# Designing a minibinder against a HEAT repeat-containing protein

The target is a HEAT repeat-containing protein from Oceanospirillales.

Target sequence: MSPVTKGICIVMMAWLVAGCANTEPRPVSAKDEPPTEQAAAVAYYVAKLPDRDYVETYGDADNPRPWYTAAEALGEIGKPAIPALVERLDSDDGYELMLALYAMMLASQDPTLQTETGGDFLRLGTVLSEDTNPANRRLALAWWLRYRHLWP

Starting binder: MSEEDKKLIKEISDEEFRNQALRSVRNLAEMMGMTDEEEALLEKLMSMSLEEFKEFLIGTDPDELPKDAKDLFEFIRKKAVERIEREKKKLQ

Backbone model:
């Protein structure tokens, strides 16, 4: 936040201020709503995984805790979400890859799927971060290889 | 907590609803780390029956919790209400 930059913009933007006066203070990118139909919901949340603004926070303003809304929603959907998540494991975006891995771990805990795997849900072996992506990706791909026959 | 939110929480009848919500918080704690106060709250919540869980969410004054646990508790209540509202929309 720079008062000098703001002052300079006022002079240069004097005749544009009328347009800026009715501009929203923040982008309204969150106006879209997730679909309720399952296949559409999976696609929607997978598309949100790389979106760094699609995250909620809680706790101390100086050290807020993240809640990764898209990954959590995909985890809640469960078994049906996993094939789309596996496709994201080839992502070059480390943030997207990290959240796809997290979502896969959550989705693999779906009770229906746990009955089919005998309780062998995906367990990531290290802390969730972009630096741990290579190790966690190997675990997720091995898990998928063991269980991909459970999907048509 | 509003009376509307209390009503929504009282309507929870599926233990899997509680189990899913707490699984998410547990996994996040394992992967991102949590303070001792947050982990203690989570362990307490996971030990409860569904009815105890509902009573705790409705009846606990957040200001009586340690600071870190208070923030997590309030967030858990918020997410529980949001999930109930989502499930009700699916039935419409």
């Amino acid at each position: 936040m720079s008062p000098v930059t703001k002052g300079i913009c006022i002079v240069m933007m004097a005749w544009l201020v009328a347009g800026c006066a009715n501009t929203e203070p923040r982008p309204v990118s969150a106006k879209d709503e997730p679909p309720t139909e399952q296949a559409a919901a999976v696609a929607y949340y997978v598309a949100k995984l790389p979106d760094r603004d699609y995250v909620e926070t809680y706790g101390d303003a100086d050290n807020p805790r993240p809640w990764y809304t898209a990954a959590e929603a995909l985890g809640e959907i469960g078994k049906p979400a996993i094939p789309a998540l596996v496709e994201r494991l080839d992502s070059d975006d480390g943030y997207e890859l990290m959240l796809a891995l997290y979502a896969m771990m959550l989705a693999s805990q779906d009770p229906t799927l746990q009955t089919e795997t005998g309780g062998d849900f995906l367990r990531l072996g290290t802390v969730l971060s972009e630096d741990t992506n290579p190790a966690n990706r190997r675990l997720a791909l091995a898990w998928w290889l063991r269980y991909r026959h459970l999907w048509p | 907590m509003s009376e509307e939110d209390k009503k929504l929480i009282k309507e929870i009848s599926d233990e899997e609803f509680r189990n899913q919500a707490l699984r998410s918080v547990r996994n996040l704690a394992e992967m991102m780390g949590m303070t001792d106060e947050e982990e203690a709250l989570l362990e307490k919540l996971m030990s409860m029956s569904l009815e105890e869980f509902k009573e705790f969410l409705i009846g606990t004054d957040p200001d009586e919790l340690p600071k870190d646990a208070k923030d997590l508790f309030e967030f858990i209540r918020k997410k529980a209400v949001e999930r109930i509202e989502r499930e009700k929309k699916k039935l419409q």

All structures and binding effects here are computed predictions, not measurements.

## Binder helix 2 and the target loops

Binder Met31 rests against target Met105, Leu124, Val127 and Leu128, with a backbone hydrogen bond to Leu128. Binder Lys90 grazes target Thr36, and binder Leu91 has no stable partner. What does p.Met31Gln + p.Lys90Ala + p.Leu91Ala do?

Result: The design is predicted to bind more tightly and becomes the parent for further mutations. Gln31 hydrogen-bonds to the backbone of target Gly125, Val127 and Leu128. An amide probably suits this loop's exposed peptide groups, though the alanines may contribute.

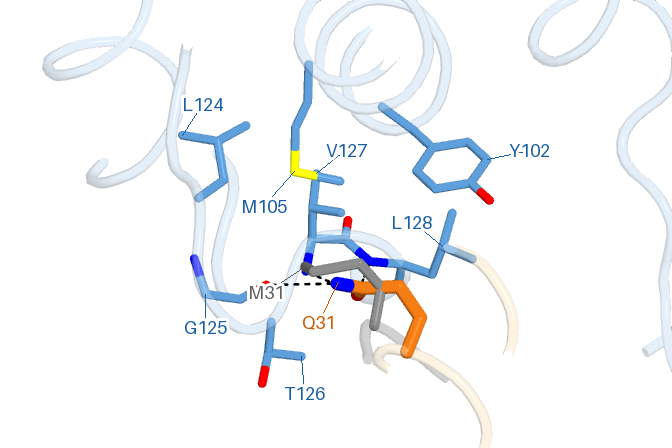
The p.Met31Gln site near target Met105 and Gly125 to Leu128, with the old side chain gray, the new one orange and target residues blue. In every panel, a dashed line is a polar contact in that particular model; the text goes by what most predictions agree on, which may be fewer bonds.

Binder Gln20 lies against target Glu76, and binder Ser24 hydrogen-bonds to target Glu72. How does p.Gln20Arg + p.Ser24Asp fare?

Result: It is predicted to bind more weakly, so the parent stays. Arg20 finds no lasting contact. Asp24 touches target Trp67 and Glu72 but loses the hydrogen bond, and nearby target Glu72 and Glu76 probably repel its charge.

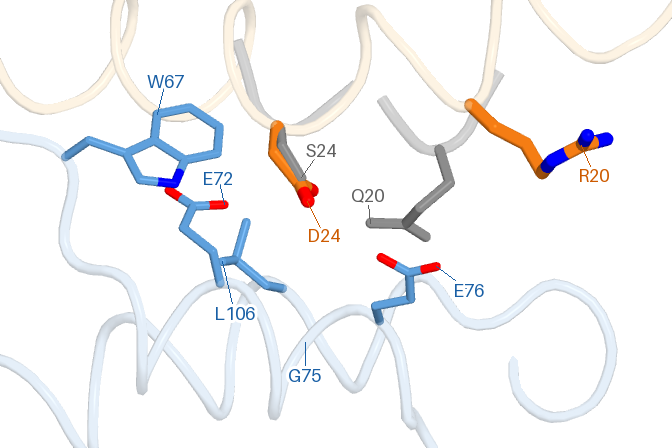
The p.Gln20Arg + p.Ser24Asp sites with target Trp67, Glu72 and Glu76.

Binder Leu28 contacts target Trp67, while binder Met32 meets target Pro66 and Leu128. What follows from p.Leu28Ala + p.Met32Asn?

Result: Predicted to bind more tightly, this design becomes the parent. Ala28 still touches target Trp67, and its backbone hydrogen-bonds to target Tyr102. Asn32 hydrogen-bonds to target Tyr58 and the Pro66 backbone. Binder Val25 now reaches the tryptophan too, suggesting that the smaller pair lets the helix settle closer.

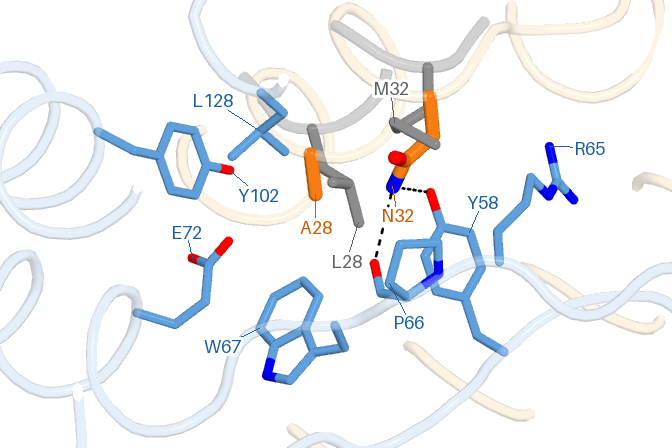
The p.Leu28Ala + p.Met32Asn sites with target Tyr58, Pro66, Trp67 and Tyr102.

## Around target Asp60

Binder Asp71 touches target Gly59 and the similarly charged Asp60, whereas binder Arg18 makes no lasting contact. What happens with p.Arg18Ala + p.Asp71Asn?

Result: Predicted binding is essentially unchanged, and neither mutation is kept. Asn71 still touches target Gly59 and removes the pairing of like charges, which seems to cost little unless the two mutations offset each other.

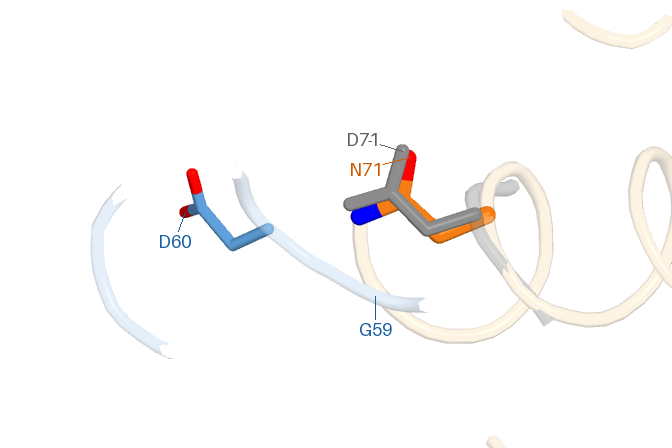
The p.Asp71Asn site beside target Gly59 and Asp60.

Binder Glu16 brushes target Pro111, and binder Glu38 forms a salt bridge with target Arg65. Binder Asp71 neighbours target Asp60, while binder Lys79 pairs with target Glu56 and leans on Trp67. What about p.Glu16Trp + p.Glu38Asp + p.Asp71Thr + p.Lys79Glu?

Result: The design is predicted to bind far more weakly and is dropped. It cannot be placed reliably, so its contacts are unknown. Reversing the charge opposite target Glu56 is one plausible cause.

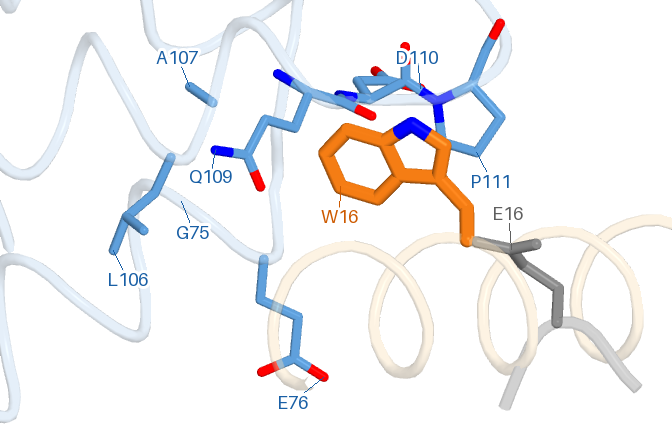
The p.Glu16Trp site, overlaid on the parent's pose, near target Leu106, Gln109 and Pro111.

## Along binder helices 2 and 5

Binder Asn32 hydrogen-bonds to target Tyr58 and Pro66, and binder Ala90 skims target Thr36. How does p.Asn32Leu + p.Ala90Lys compare?

Result: The parent stays, as this pair is predicted to bind more weakly. Leu32 sits against target Arg65, Pro66 and Leu128, but its side chain cannot hydrogen-bond, which likely explains the loss.

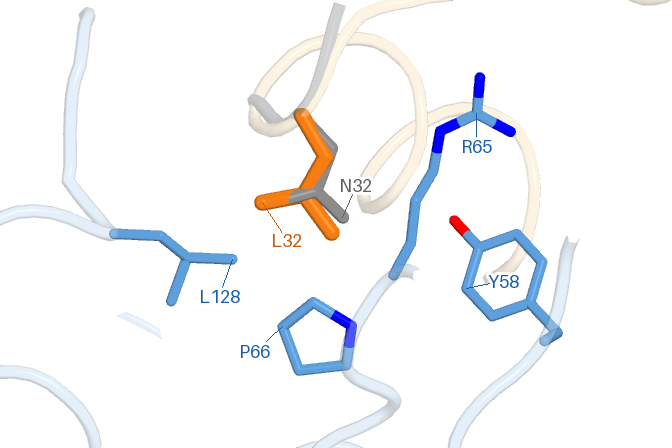
The p.Asn32Leu site with target Tyr58, Arg65, Pro66 and Leu128.

Binder Arg23 rests on target Gln109, while binder Lys89 forms a salt bridge with target Glu33 and touches Thr36. What does p.Arg23Tyr + p.Lys89His bring?

Result: Weaker binding is predicted, and both mutations are discarded. Tyr23 still meets target Gln109, but His89 only brushes target Thr36 and the binder shifts. The lost salt bridge or the bulky tyrosine could be responsible.

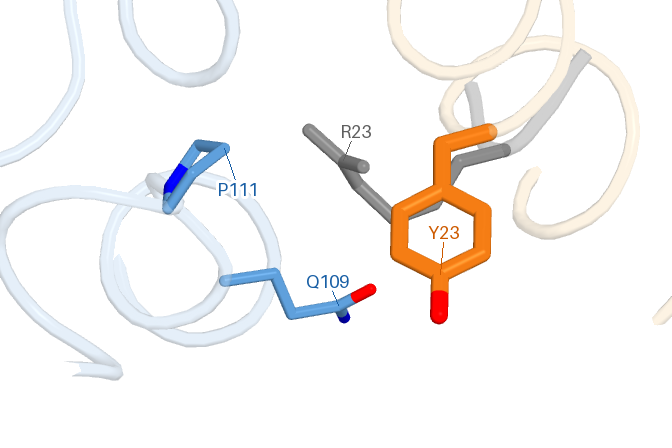
The p.Arg23Tyr site beside target Gln109 and Pro111.

Binder Leu8 has no stable target partner. Binder Gln20 touches target Glu76, binder Asp71 meets target Gly59 and Asp60, and binder Phe75 lies against target Tyr58 and Trp67. What comes of p.Leu8Ala + p.Gln20Ser + p.Asp71Asn + p.Phe75His?

Result: This combination is predicted to bind more tightly and becomes the parent. Asn71 hydrogen-bonds to target Asp60, His75 keeps the aromatic contacts, and binder Ser24 regains its bond to target Glu72. Ala8 and Ser20 make no lasting contact. Since Asn71 brings no gain alongside Ala18, the benefit probably depends on its companions here.

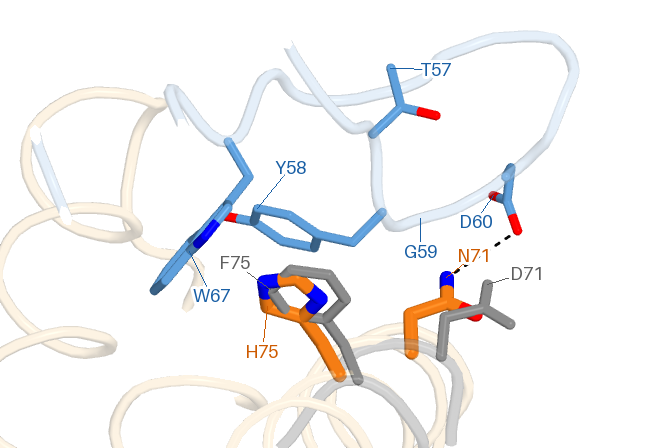
The p.Asp71Asn + p.Phe75His sites with target Tyr58, Gly59, Asp60 and Trp67.

Binder Val25 touches target Trp67, and binder Gln31 bonds to the backbone of target Gly125, Val127 and Leu128. What is the effect of p.Val25Tyr + p.Gln31His?

Result: The design is predicted to bind much more weakly and is set aside. Of those backbone bonds, His31 keeps only that to Gly125. Tyr25 reaches target Tyr58 and Trp67, but binder Ala28 loses its contacts, suggesting that the larger rings disturb the helix's fit.

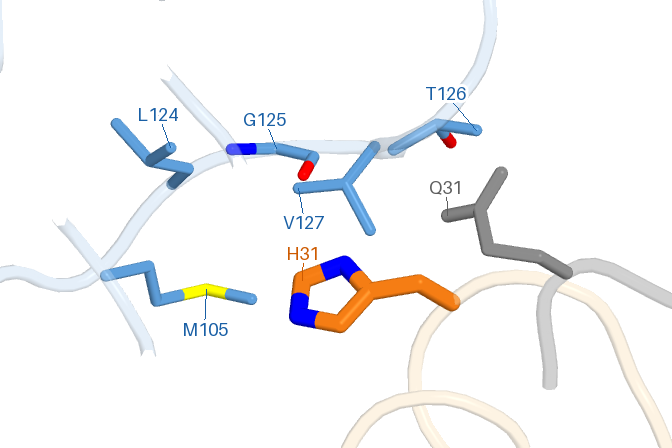
The p.Gln31His site, with the parent overlaid on the new pose, near target Met105 and Leu124 to Val127.

## The target's charged residues and neighbouring loops

Binder Glu38 pairs with target Arg65, and binder Asn71 hydrogen-bonds to target Asp60. Where does p.Glu38Met + p.Asn71Asp lead?

Result: Much weaker binding is predicted, so the parent stands. The binder sits differently, with Met38 lacking a partner and Asp71 near the negative charge of target Asp60. Because earlier parents tolerate Asp71, the lost salt bridge is the likelier main cause.

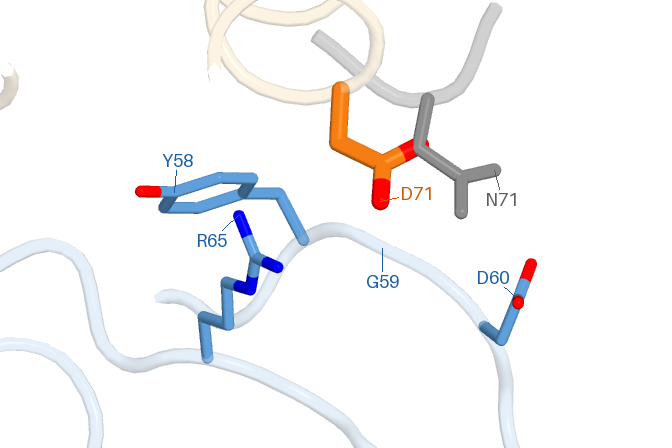
The p.Asn71Asp site with target Tyr58, Gly59, Asp60 and Arg65.

Binder Lys78 and Lys79 form salt bridges with target Glu56, as binder Arg83 does with target Glu76. How does p.Lys78Arg + p.Lys79Ala + p.Arg83His perform?

Result: Predicted to bind far more weakly, it is not kept. No reliable arrangement emerges. Arginine preserves the charge at 78, so the likelier problem is that alanine and mostly neutral histidine cannot replace positive charges facing the target's glutamates.

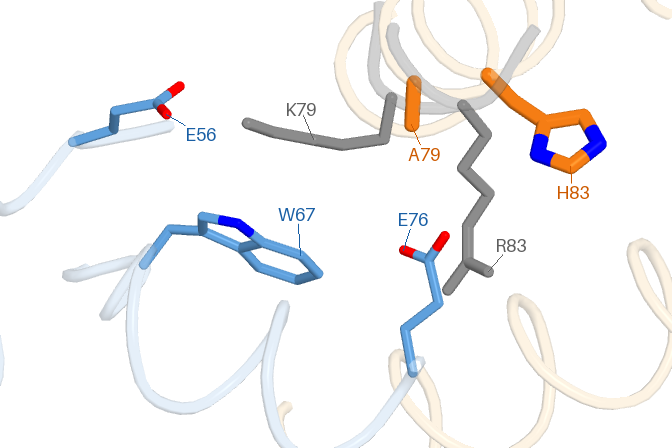
The p.Lys79Ala + p.Arg83His sites, overlaid on the parent's pose, with target Glu56, Trp67 and Glu76.

Binder Gln31 bonds to the target's Gly125 to Leu128 loop, and binder Glu82 lies near target Glu56. Binder Lys89 skims target Glu33 and, like binder Ala90, target Thr36. What happens with p.Gln31Lys + p.Glu82Asp + p.Lys89Glu + p.Ala90Val?

Result: The parent remains, since this design is predicted to bind much more weakly. Lys31 contacts target Tyr68 and Tyr102 but keeps a backbone bond only to target Leu128. Asp82 loses contact, Glu89 and Val90 merely graze target Thr36, and binder Lys78 loses its salt bridge. These lost bonds probably outweigh any relief of repulsion at 82.

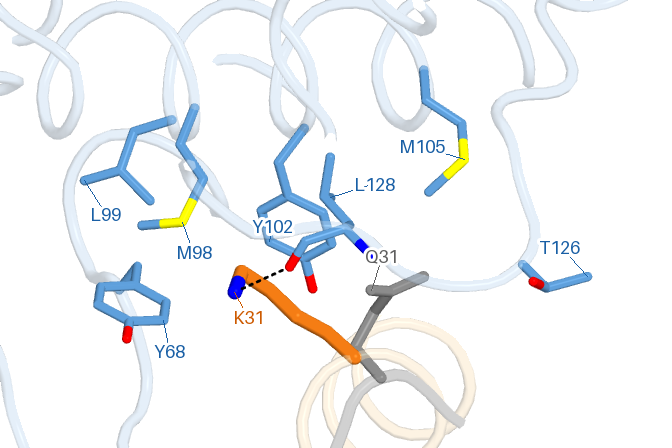
The p.Gln31Lys site with target Tyr68, Tyr102 and Leu128.

Binder Glu38 bridges to target Arg65, while binder Lys89 brushes target Glu33 and Thr36. What does p.Glu38Gln + p.Lys89Arg change?

Result: It is predicted to bind more weakly and is dropped. Arg89 stays marginal, while both Gln38 and the backbone of binder Gly33 lose hold of target Arg65. Glutamine resembles glutamate in shape, so charge appears to matter at 38.

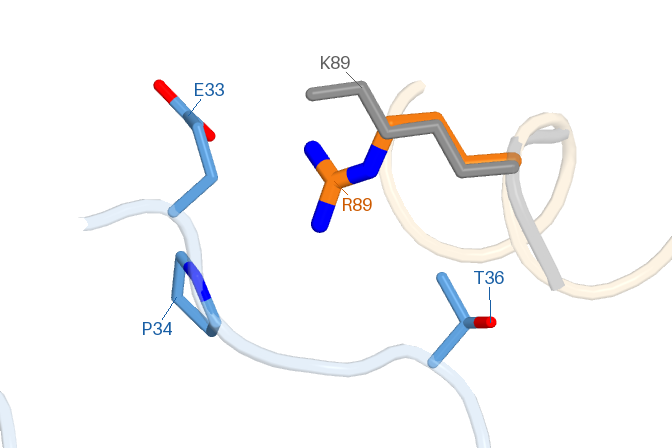
The p.Lys89Arg site near target Glu33, Pro34 and Thr36.

Binder Asn27 touches target Leu106 and hydrogen-bonds to target Gln109, while binder Asn32 bonds to target Tyr58 and Pro66. What about p.Asn27Gly + p.Asn32Gln?

Result: Far weaker binding is predicted, leaving the parent in place. Gly27 only grazes target Tyr102 and may destabilize the helix. Gln32 keeps the bond to target Pro66 but misses Tyr58, perhaps because its amide extends too far.

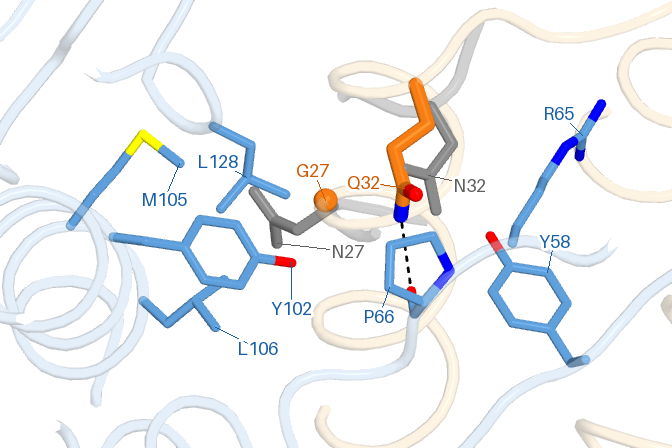
The p.Asn27Gly + p.Asn32Gln sites with target Tyr58, Pro66, Tyr102 and Leu106.

Binder His75 rests on target Tyr58 and Trp67, binder Lys79 pairs with target Glu56, and binder Arg83 and Arg86 pair with target Glu76. How does p.His75Glu + p.Lys79Leu + p.Arg83Gln + p.Arg86Met fare?

Result: This design is predicted to bind far more weakly and is discarded. Its placement is too uncertain to assign contacts, but removing positive charges and adding a negative one probably mismatches this acidic surface.

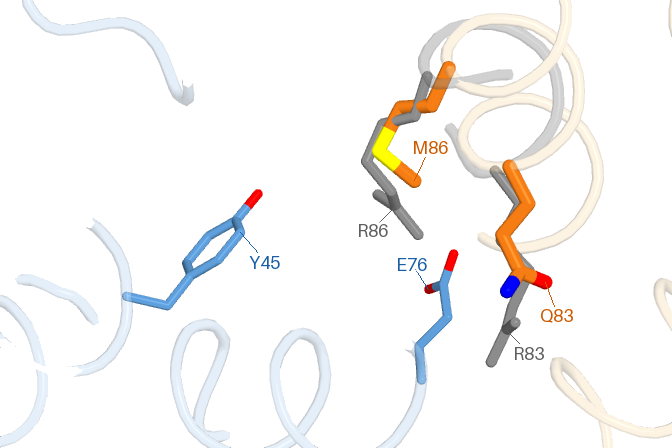
The p.Arg83Gln + p.Arg86Met sites, overlaid on the parent's pose, with target Tyr45 and Glu76.

## The whole interface

The best design carries p.Leu8Ala + p.Gln20Ser + p.Leu28Ala + p.Met31Gln + p.Met32Asn + p.Asp71Asn + p.Phe75His + p.Lys90Ala + p.Leu91Ala. It is predicted to bind far more tightly than the starting binder, with a confidently modelled interface.

Its sequence: MSEEDKKAIKEISDEEFRNSALRSVRNAAEQNGMTDEEEALLEKLMSMSLEEFKEFLIGTDPDELPKDAKNLFEHIRKKAVERIEREKKAAQ

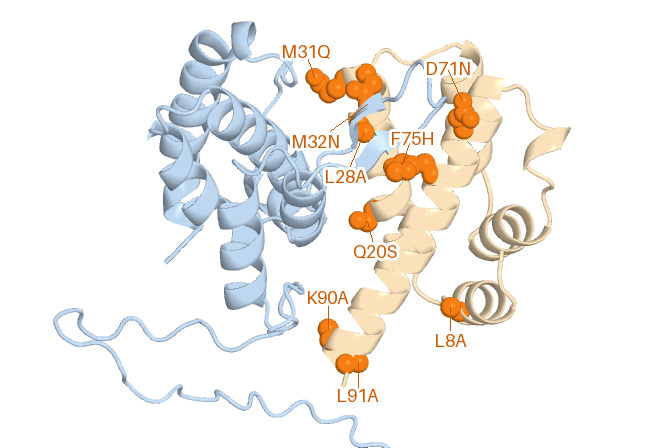
The final complex, with the target pale blue, the binder pale orange and side chains that differ from the start as orange spheres.

What does this target want? Every design combines mutations, so single-position preferences are inferences. On binder helix 2, the predictions favor compact Val25 and Ala28 against target Trp67, surrounded by neutral hydrogen-bonding side chains: Ser24 for target Glu72, Asn27 for target Gln109, Gln31 for the target's Gly125 to Leu128 backbone, and Asn32 for target Tyr58 and Pro66.

Elsewhere on the binder, they favor a ring at 75 against target Tyr58 and Trp67, and complementary charges: Glu38 for target Arg65, Lys78 and Lys79 for target Glu56, and Arg83 and Arg86 for target Glu76. They disfavor an acid at binder position 24, replacing the amides at 31 and 32, neutralizing 38, and stripping positive charge from helix 5 where it faces those glutamates.